The target is a secreted protein, or possibly one domain of it. Its site is mostly helical, with a nonpolar stretch flanked by charged and aromatic side chains, and includes a loop at the end of the chain.

Target sequence: MRIITWAKEQCAVFLLLRALRLQKRANDWHWAANSHAHRVGLLGNEISAHRYHLTRQCAKSRRRAYALGAEATATETKAHNFISKHKLKGFN

The starting design is a 77-residue minibinder that meets the site with its second and third helices.

Starting sequence: MDAEIRRAYRAFLRAVKSAPSGADLFDYFEKFRRALRKNGAFSSTENRKAFRSGLRAALTRLRNHADFIRLRARLAA

Computed backbone of the complex, before any changes:
């Protein structure tokens, strides 16, 4: 049935789009972490509350990025399993 | 396929192939998806296949770009 197949195809598109959005958010947090790391580099070996704060913000941003990337990968796997289960064409 | 859809589709395909920043790629993809929904063009099997294949390619490019972003930070540090 064209309508039923169309609905299943839209579900697969939704999952892949969700994975794309999650990976984009992960990349944005990687850039945020890079910004903090750059600022730490500008302070050199200075021991200060400001340097400590930036170091913590970098680590926090990087952890968020990795978590979102892992969720993106899990969501992509879910999409592939759904595509395989329903034998959907045009996703390879 | 209507001219608006064709323009959005080709821009998205160029973005996938040219490997721009992840933000640019996502924006082109959303524009194409919205044009398809607005005009009901998701009924075309060929357009759905091209869109979905490009979507998978875009996801791979974003994942690889994440690795590039991390490497750049190490080289800058």
């Amino acid at each position: 049935m064209r309508i039923i197949t169309w609905a299943k195809e839209q579900c697969a598109v939704f999952l892949l789009l969700r994975a794309l959005r999650l990976q984009k958010r992960a990349n944005d947090w990687h850039w945020a972490a890079n910004s903090h790391a750059h600022r730490v580099g500008l302070l050199g070996n200075e021991i200060s509350a400001h340097r400590y704060h930036l170091t913590r913000q970098c680590a926090k941003s990087r952890r968020r990025a990795y978590a979102l990337g892992a969720e993106a990968t899990a969501t992509e796997t879910k999409a592939h399993n759904f595509i395989s289960k329903h034998k959907l064409k045009g996703f390879n | 396929m209507d001219a608006e859809i064709r323009r959005a589709y080709r821009a998205f395909l160029r973005a996938v192939k040219s490997a721009p920043s992840g933000a640019d790629l996502f924006d082109y993809f959303e524009k194409f998806r919205r044009a398809l929904r607005k005009n009901g063009a998701f009924s075309s099997t060929e357009n759905r296949k091209a869109f979905r294949s490009g979507l998978r390619a875009a996801l791979t490019r974003l994942r690889n770009h994440a690795d590039f972003i991390r490497l750049r930070a190490r080289l800058a540090a």

All structures and binding outcomes here are computed predictions, and none is measured. Each variant mutates the binder and is compared with its parent, the best design so far.

## Variant 1: E30L, R48K

Binder E30 forms a salt bridge with target R21, and binder R48 forms one with target E9. Predicted binding after E30L and R48K is about the same, so the parent stays.

L30 only grazes target L17, while K48 keeps the bridge to E9 and lies against target G90 and F91. Lysine preserves the positive charge, which probably makes it a workable substitute, and the bridge to R21 appears dispensable here.

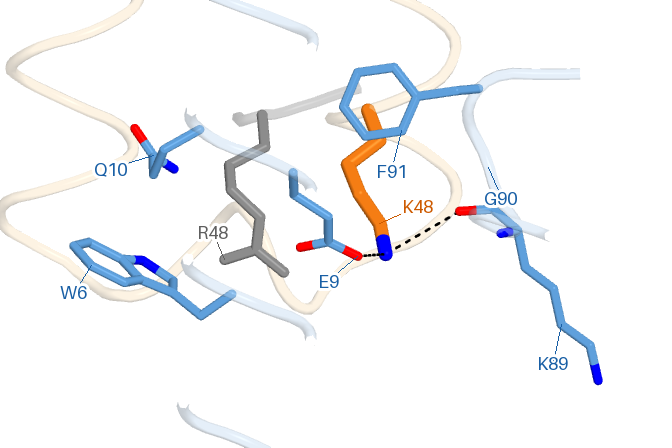
R48K near target E9, G90 and F91, with the old side chain gray, the new one orange and target residues blue. In every panel, a dashed line is a polar contact in that particular model; the description keeps to bonds found in a majority of the models.

## Variant 2: E30Q, A58D

E30Q neutralizes the partner of target R21, and A58D replaces an alanine that brushes target L20. Judged against the parent, this variant's predicted hold is looser.

Its position on the target is uncertain, so no new contacts can be read. One plausible cost is placing aspartate, which prefers water, beside a nonpolar leucine.

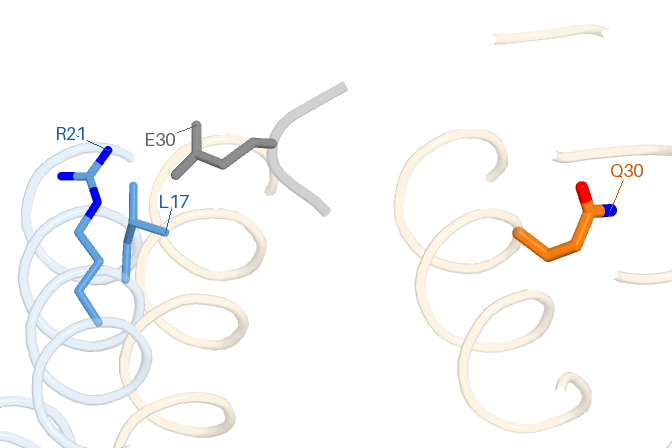
E30Q laid onto the parent's pose, near target L17 and R21.

## Variant 3: K49Q, L55I

On helix 3, K49 rests against target G90, and L55 against target V13 and L16. The prediction for K49Q with L55I is that binding is up, and both mutations are carried forward.

Q49 stays against G90 and adds a hydrogen bond between their backbones, while I55 keeps L16. Binder F42 now reaches target V13 and F91, although binder R52 loses its bridge to target E9. The gain may reflect a reseating of the binder, and neither mutation can take the credit alone.

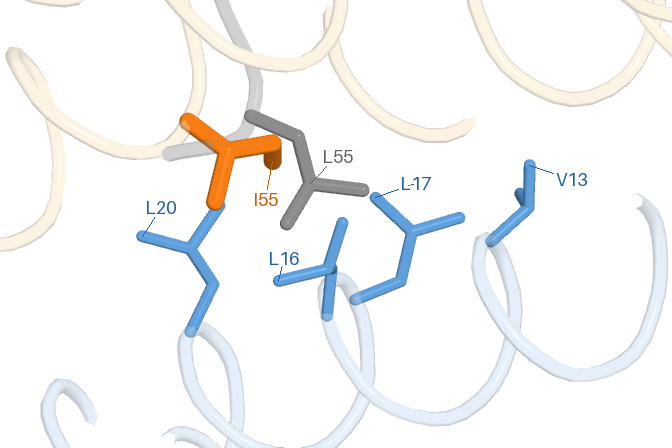
L55I among target V13, L16, L17 and L20.

## Variant 4: G22S, T45S, R56I

Binder G22 and T45 lightly touch target K24 and G90, respectively, and R56 hydrogen-bonds to the backbone of target N92. Predicted binding after G22S, T45S and R56I is much stronger, making this the new parent.

S22 skims target N27 and D28, S45 hydrogen-bonds to the backbone of G90, and I56 sits against target H80. The new bond may help, as may trading a long, flexible, charged side chain for a compact nonpolar one.

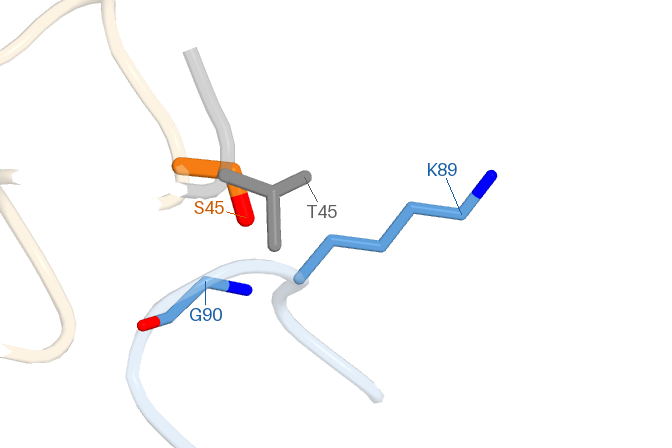
T45S beside target K89 and G90.

## Variant 5: E30F, R63Y

Both mutations exchange a charge for an aromatic ring. Binder E30 pairs with target R21, while R63 bridges to target E76 and hydrogen-bonds to target Q23. Against the parent, the modelled hold is far looser.

No reliable arrangement of the complex emerges. Since variant 1 tolerates losing E30, suspicion falls on the loss of R63's polar contacts, though a bulky F30 could also interfere.

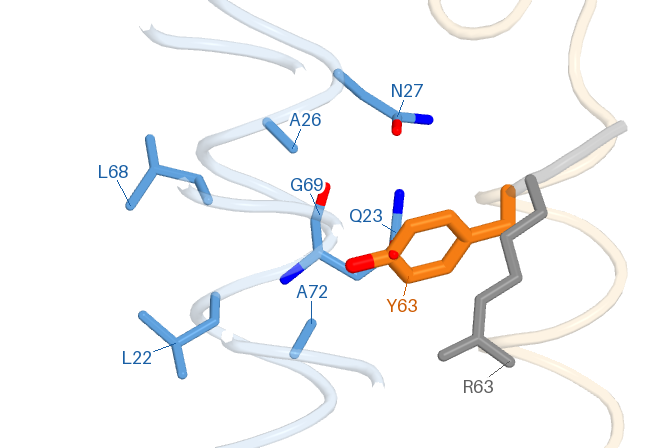
R63Y laid onto the parent's pose, near target Q23, A26 and N27.

## Variant 6: F42L, R52A, A77Q

F42, in a binder loop, contacts target V13. R52 lies along target L16, H80, I83 and F91, and the terminal A77 has no steady partner. With F42L, R52A and A77Q, predicted binding is down.

L42 makes a backbone hydrogen bond to target Q10, A52 retains only F91, and Q77 stays unengaged. Alanine can match neither arginine's reach nor its hydrogen bonding, a likely source of the loss.

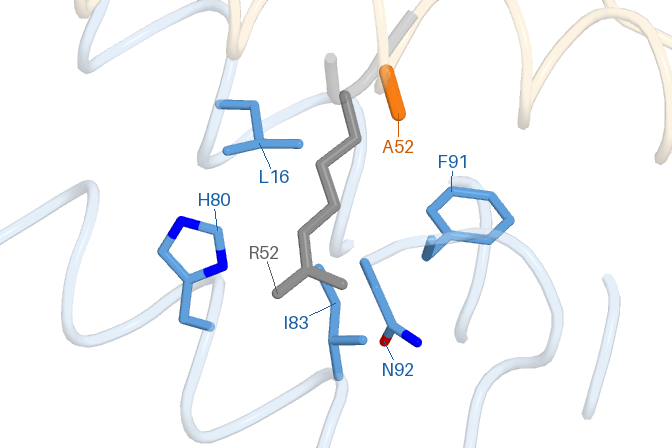
R52A with target L16, H80, I83 and F91.

## Variant 7: I69L, R70L

Late in helix 3, I69 leans on target W31, while R70 only skirts target H30, R62 and Y66. Binding after I69L and R70L is predicted to be stronger, and this variant becomes the parent.

L69 contacts H30 and W31, and its backbone hydrogen-bonds to target N34. L70 settles against H30, R62 and Y66. Leucine probably suits these ring faces, and it removes a positive charge from beside the target's arginine.

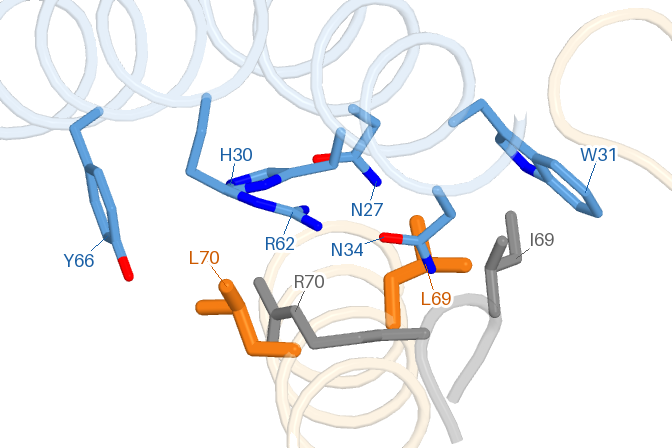
I69L and R70L with target H30, W31, N34, R62 and Y66.

## Variant 8: F26Y, F42L, L70W

F26, on helix 2, covers target L20 and K24. F42 meets target V13, and L70 occupies the target's H30, R62 and Y66 patch. Judged against the parent, the predicted hold with F26Y, F42L and L70W is much looser.

Y26 hydrogen-bonds to target R21 in place of its former contacts, and L42 keeps V13. W70 touches R62 and hydrogen-bonds to Y66 but leaves H30. The new hydrogen bonds apparently do not repay the lost packing.

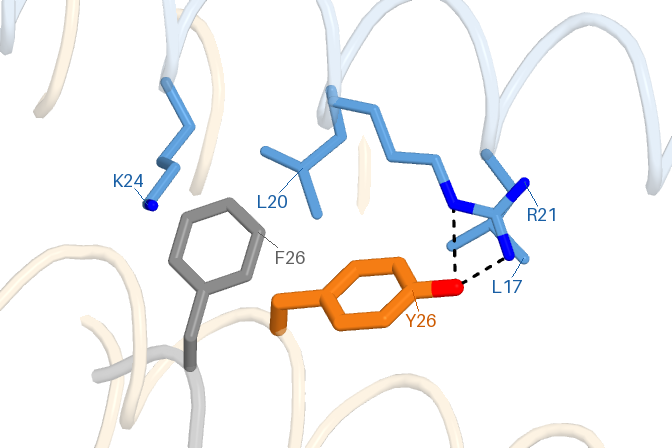
F26Y near target L20, R21 and K24.

## Variant 9: F26L, H65Y

F26L shrinks the side chain over target L20 and K24, and H65Y enlarges one that hardly reaches target N27. The computed call is that binding is sharply down.

L26 keeps only K24, while Y65 comes to rest on N27. Binder R52 also loses target L16. Leucine may fill the space at 26 less well than a broad phenyl ring.

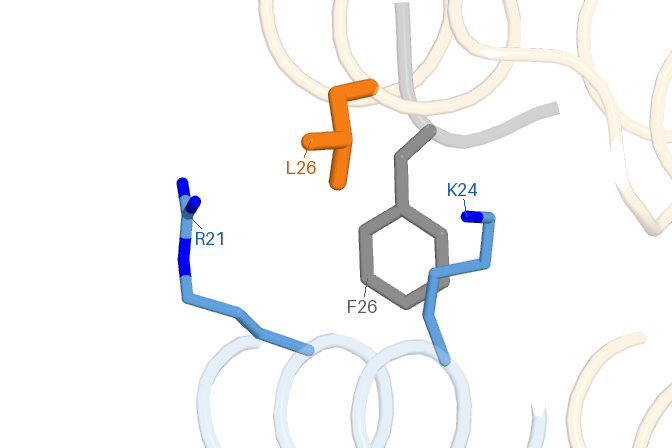
F26L near target R21 and K24, with the parent laid onto the variant's pose.

## Variant 10: F26L, L59V

Here F26L, over target L20 and K24, accompanies L59V, which shortens a leucine nestled among target A19, L20, Q23 and E76. Predicted binding after this pair is far weaker.

L26 keeps its partners this time, but V59 loses A19 and Q23. Both side chains are smaller, so thinner packing around target L20 is a reasonable explanation.

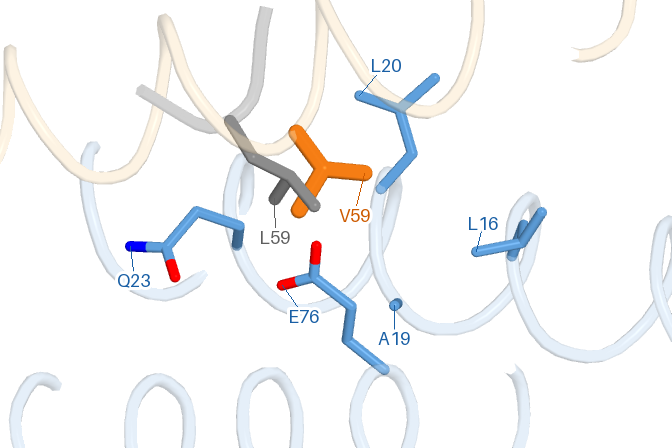
L59V among target A19, L20, Q23 and E76.

## Variant 11: E30D, R48P

E30D shortens the partner of target R21. R48P replaces an arginine that bridges to target E9, touches target F91 and hydrogen-bonds to the backbone of target K89. Relative to the parent, the expected hold is far looser.

The binder cannot be placed with confidence. Proline lacks both the charge and a backbone amide hydrogen, so it may disturb helix 3 as well as remove contacts.

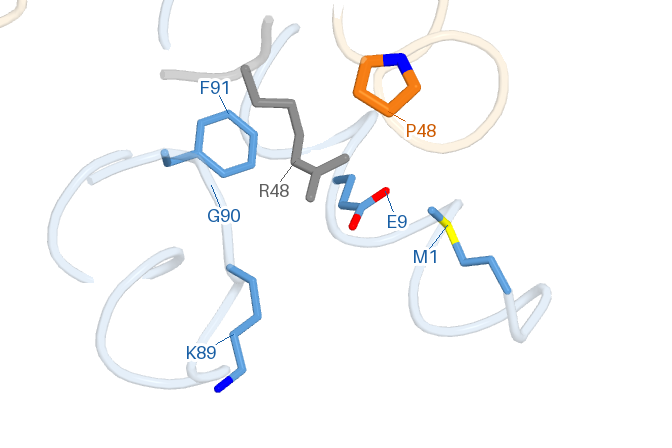
R48P laid onto the parent's pose, near target E9, K89 and F91.

## Variant 12: F29L, S45Y, F51W

Binder F29 lies on target L17 and L20, S45 brushes target K89 and G90, and F51 lies on target V13 and L16. For F29L, S45Y and F51W together, predicted binding is steeply down.

The modelled complex is too uncertain to show why. Shrinking one phenylalanine and enlarging the other could spoil the fit to the nonpolar stretch, and Y45 could crowd the target's loop.

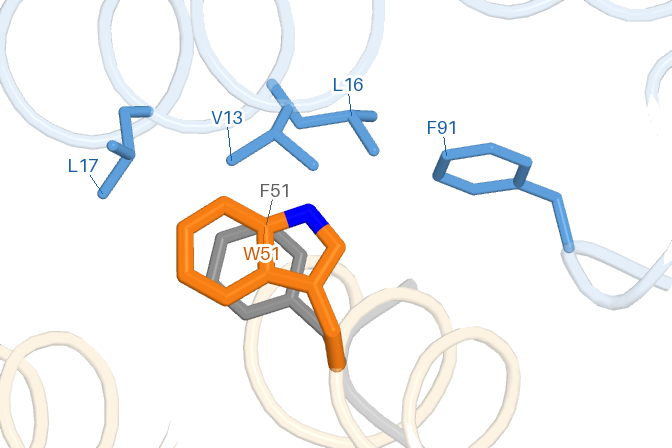
F51W laid onto the parent's pose, near target V13, L16 and L17.

## Variant 13: E30Q, L70W

E30Q removes the charge facing target R21, and L70W enlarges the residue against target H30, R62 and Y66. Computed binding after these mutations is much weaker.

Q30 has no lasting contact, W70 retains only R62, and binder R63 loses its hydrogen bond to target Q23. As in variant 8, tryptophan seems to fit the patch poorly, though Q30 may share the blame.

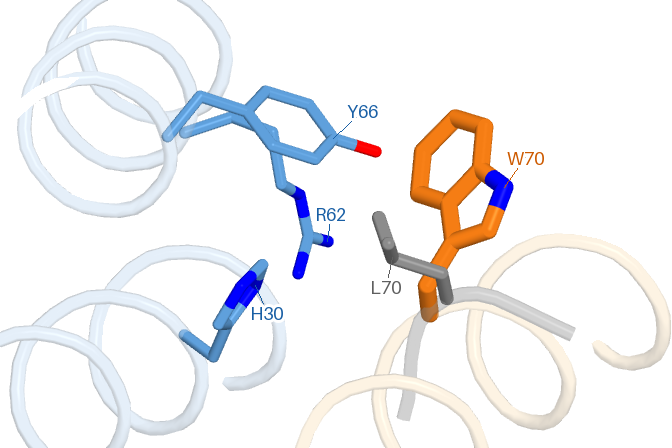
L70W beside target H30, R62 and Y66.

## Variant 14: I56E, L70A

Binder I56 rests on target H80, and L70 on target H30, R62 and Y66. Compared with the parent, the variant with I56E and L70A has a far looser predicted hold.

E56 hydrogen-bonds to H80 but brings its negative charge near target E76, and A70 scarcely reaches its patch. Repulsion and lost packing are both plausible costs.

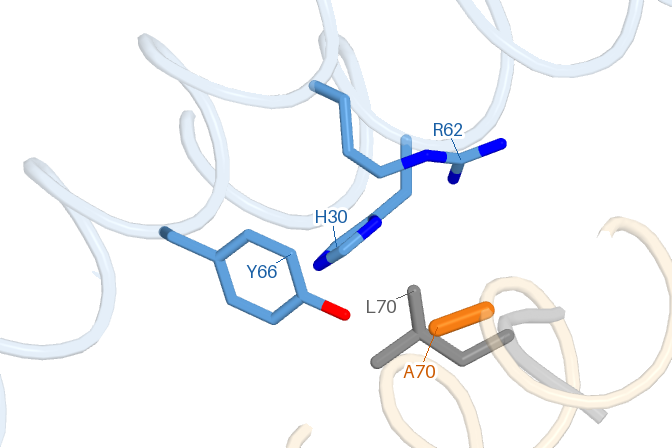
L70A beside target H30, R62 and Y66.

## Variant 15: F26W, S45D, F51M

Binder F26 contacts target L20 and K24, S45 grazes target K89 and G90, and F51 contacts target V13 and L16. The prediction for F26W, S45D and F51M is that binding is down by a wide margin.

W26 keeps its partners and adds target R21, but neither D45 nor M51 makes steady contact. Binder R48 also lets go of target K89 and F91. Loosening at this end probably outweighs anything the larger ring adds.

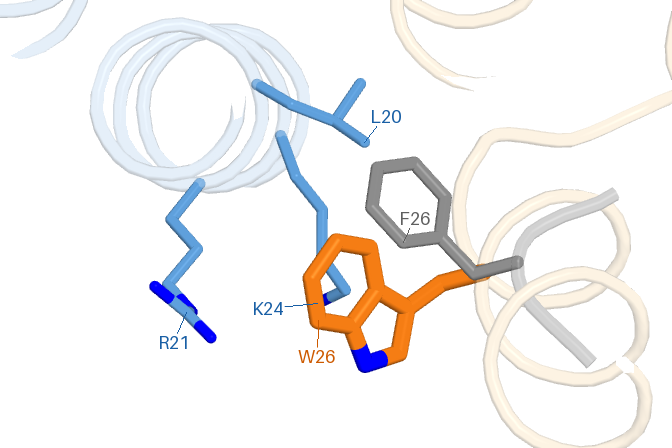
F26W against target L20, R21 and K24.

## Variant 16: E30R, R48S

E30R reverses the charge paired with target R21, and R48S removes the long side chain reaching target E9, K89 and F91. Binding after both is predicted to be far weaker.

There is no dependable structure to inspect. On chemical grounds, R30 could repel R21, and serine cannot preserve the bridge to E9 as lysine does.

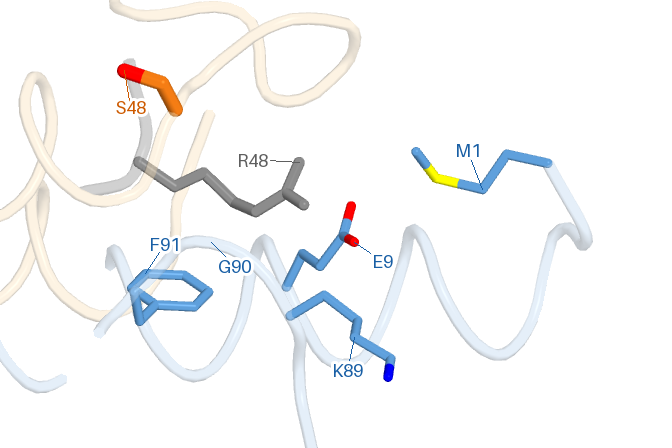
R48S laid onto the parent's pose, near target E9, K89 and F91.

## Variant 17: R52F, L69N

Binder R52 runs along target L16, H80, I83 and F91, hydrogen-bonding to H80 and the target's terminal loop. L69 sits on target H30 and W31. Judged against the parent, the modelled hold with R52F and L69N is much looser.

The binding geometry is unresolved. Phenylalanine cannot supply arginine's hydrogen bonds, and asparagine offers the target's rings little nonpolar surface, so either may be responsible.

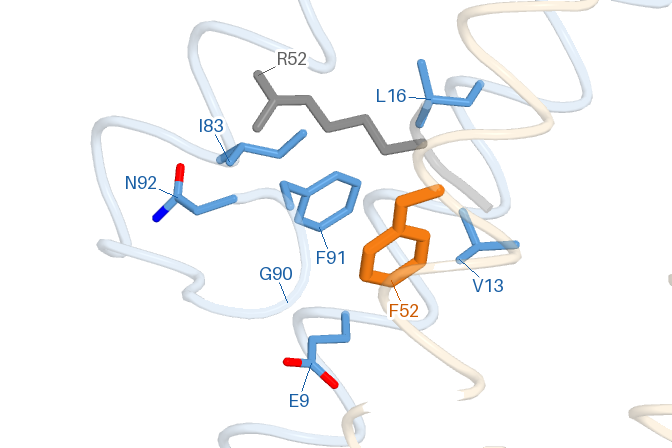
R52F with target E9, L16, I83, F91 and N92.

## Variant 18: L62M, H65I, A73G

Binder L62 contacts target Q23 and K24, with a backbone hydrogen bond to target N27. H65 just brushes N27, and A73 lightly touches target N34 and R62. For L62M, H65I and A73G, predicted binding is up, and all three are kept.

M62 preserves the leucine's contacts and adds target L20, while I65 and G73 remain marginal. Binder S22 gains a hydrogen bond to N27, although binder R33, F42 and R48 each lose contact elsewhere. Flexible methionine may fit the surface better, but its contribution is not isolated.

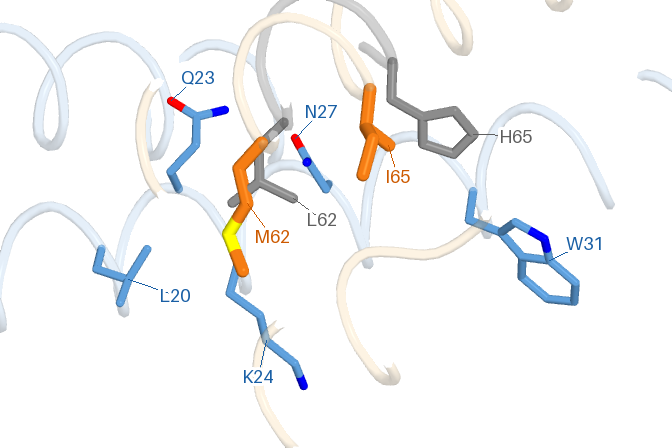
L62M and H65I near target L20, Q23, K24 and N27.

## What the target favors

Variant 18 is the best design overall, with far stronger predicted binding than the start. It carries G22S, T45S, K49Q, L55I, R56I, L62M, H65I, I69L, R70L and A73G.

Final sequence: MDAEIRRAYRAFLRAVKSAPSSADLFDYFEKFRRALRKNGAFSSSENRQAFRSGIIAALTRMRNIADFLLLRGRLAA

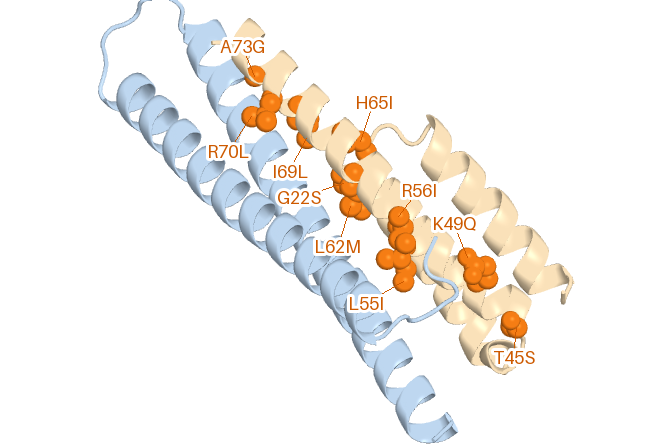
The final complex, with the target pale blue, the binder pale orange and side chains that differ from the start as orange spheres.

Because the mutations come in groups, preferences at single positions are inferences. The predictions favor a nonpolar core over target L16, L17 and L20, built from binder phenylalanines at 26, 29 and 51 together with I55, I56, A58, L59 and M62. They also favor leucines at 69 and 70 against target H30, W31 and Y66.

Polar contacts surround this core. Binder S22 hydrogen-bonds to target N27, and arginines at 52 and 63 pair with target E9 and E76. Position 48 appears to accept arginine or lysine, and 30 glutamate or leucine, though neither is a main contact in the final complex.

The predictions disfavor variants that resize the core phenylalanines, shorten L59, put acids at 56 or 58, replace the arginines at 52 or 63, or place proline at 48. The same holds for asparagine at 69 and for alanine or tryptophan at 70, where the favored side chains are nonpolar and of medium size.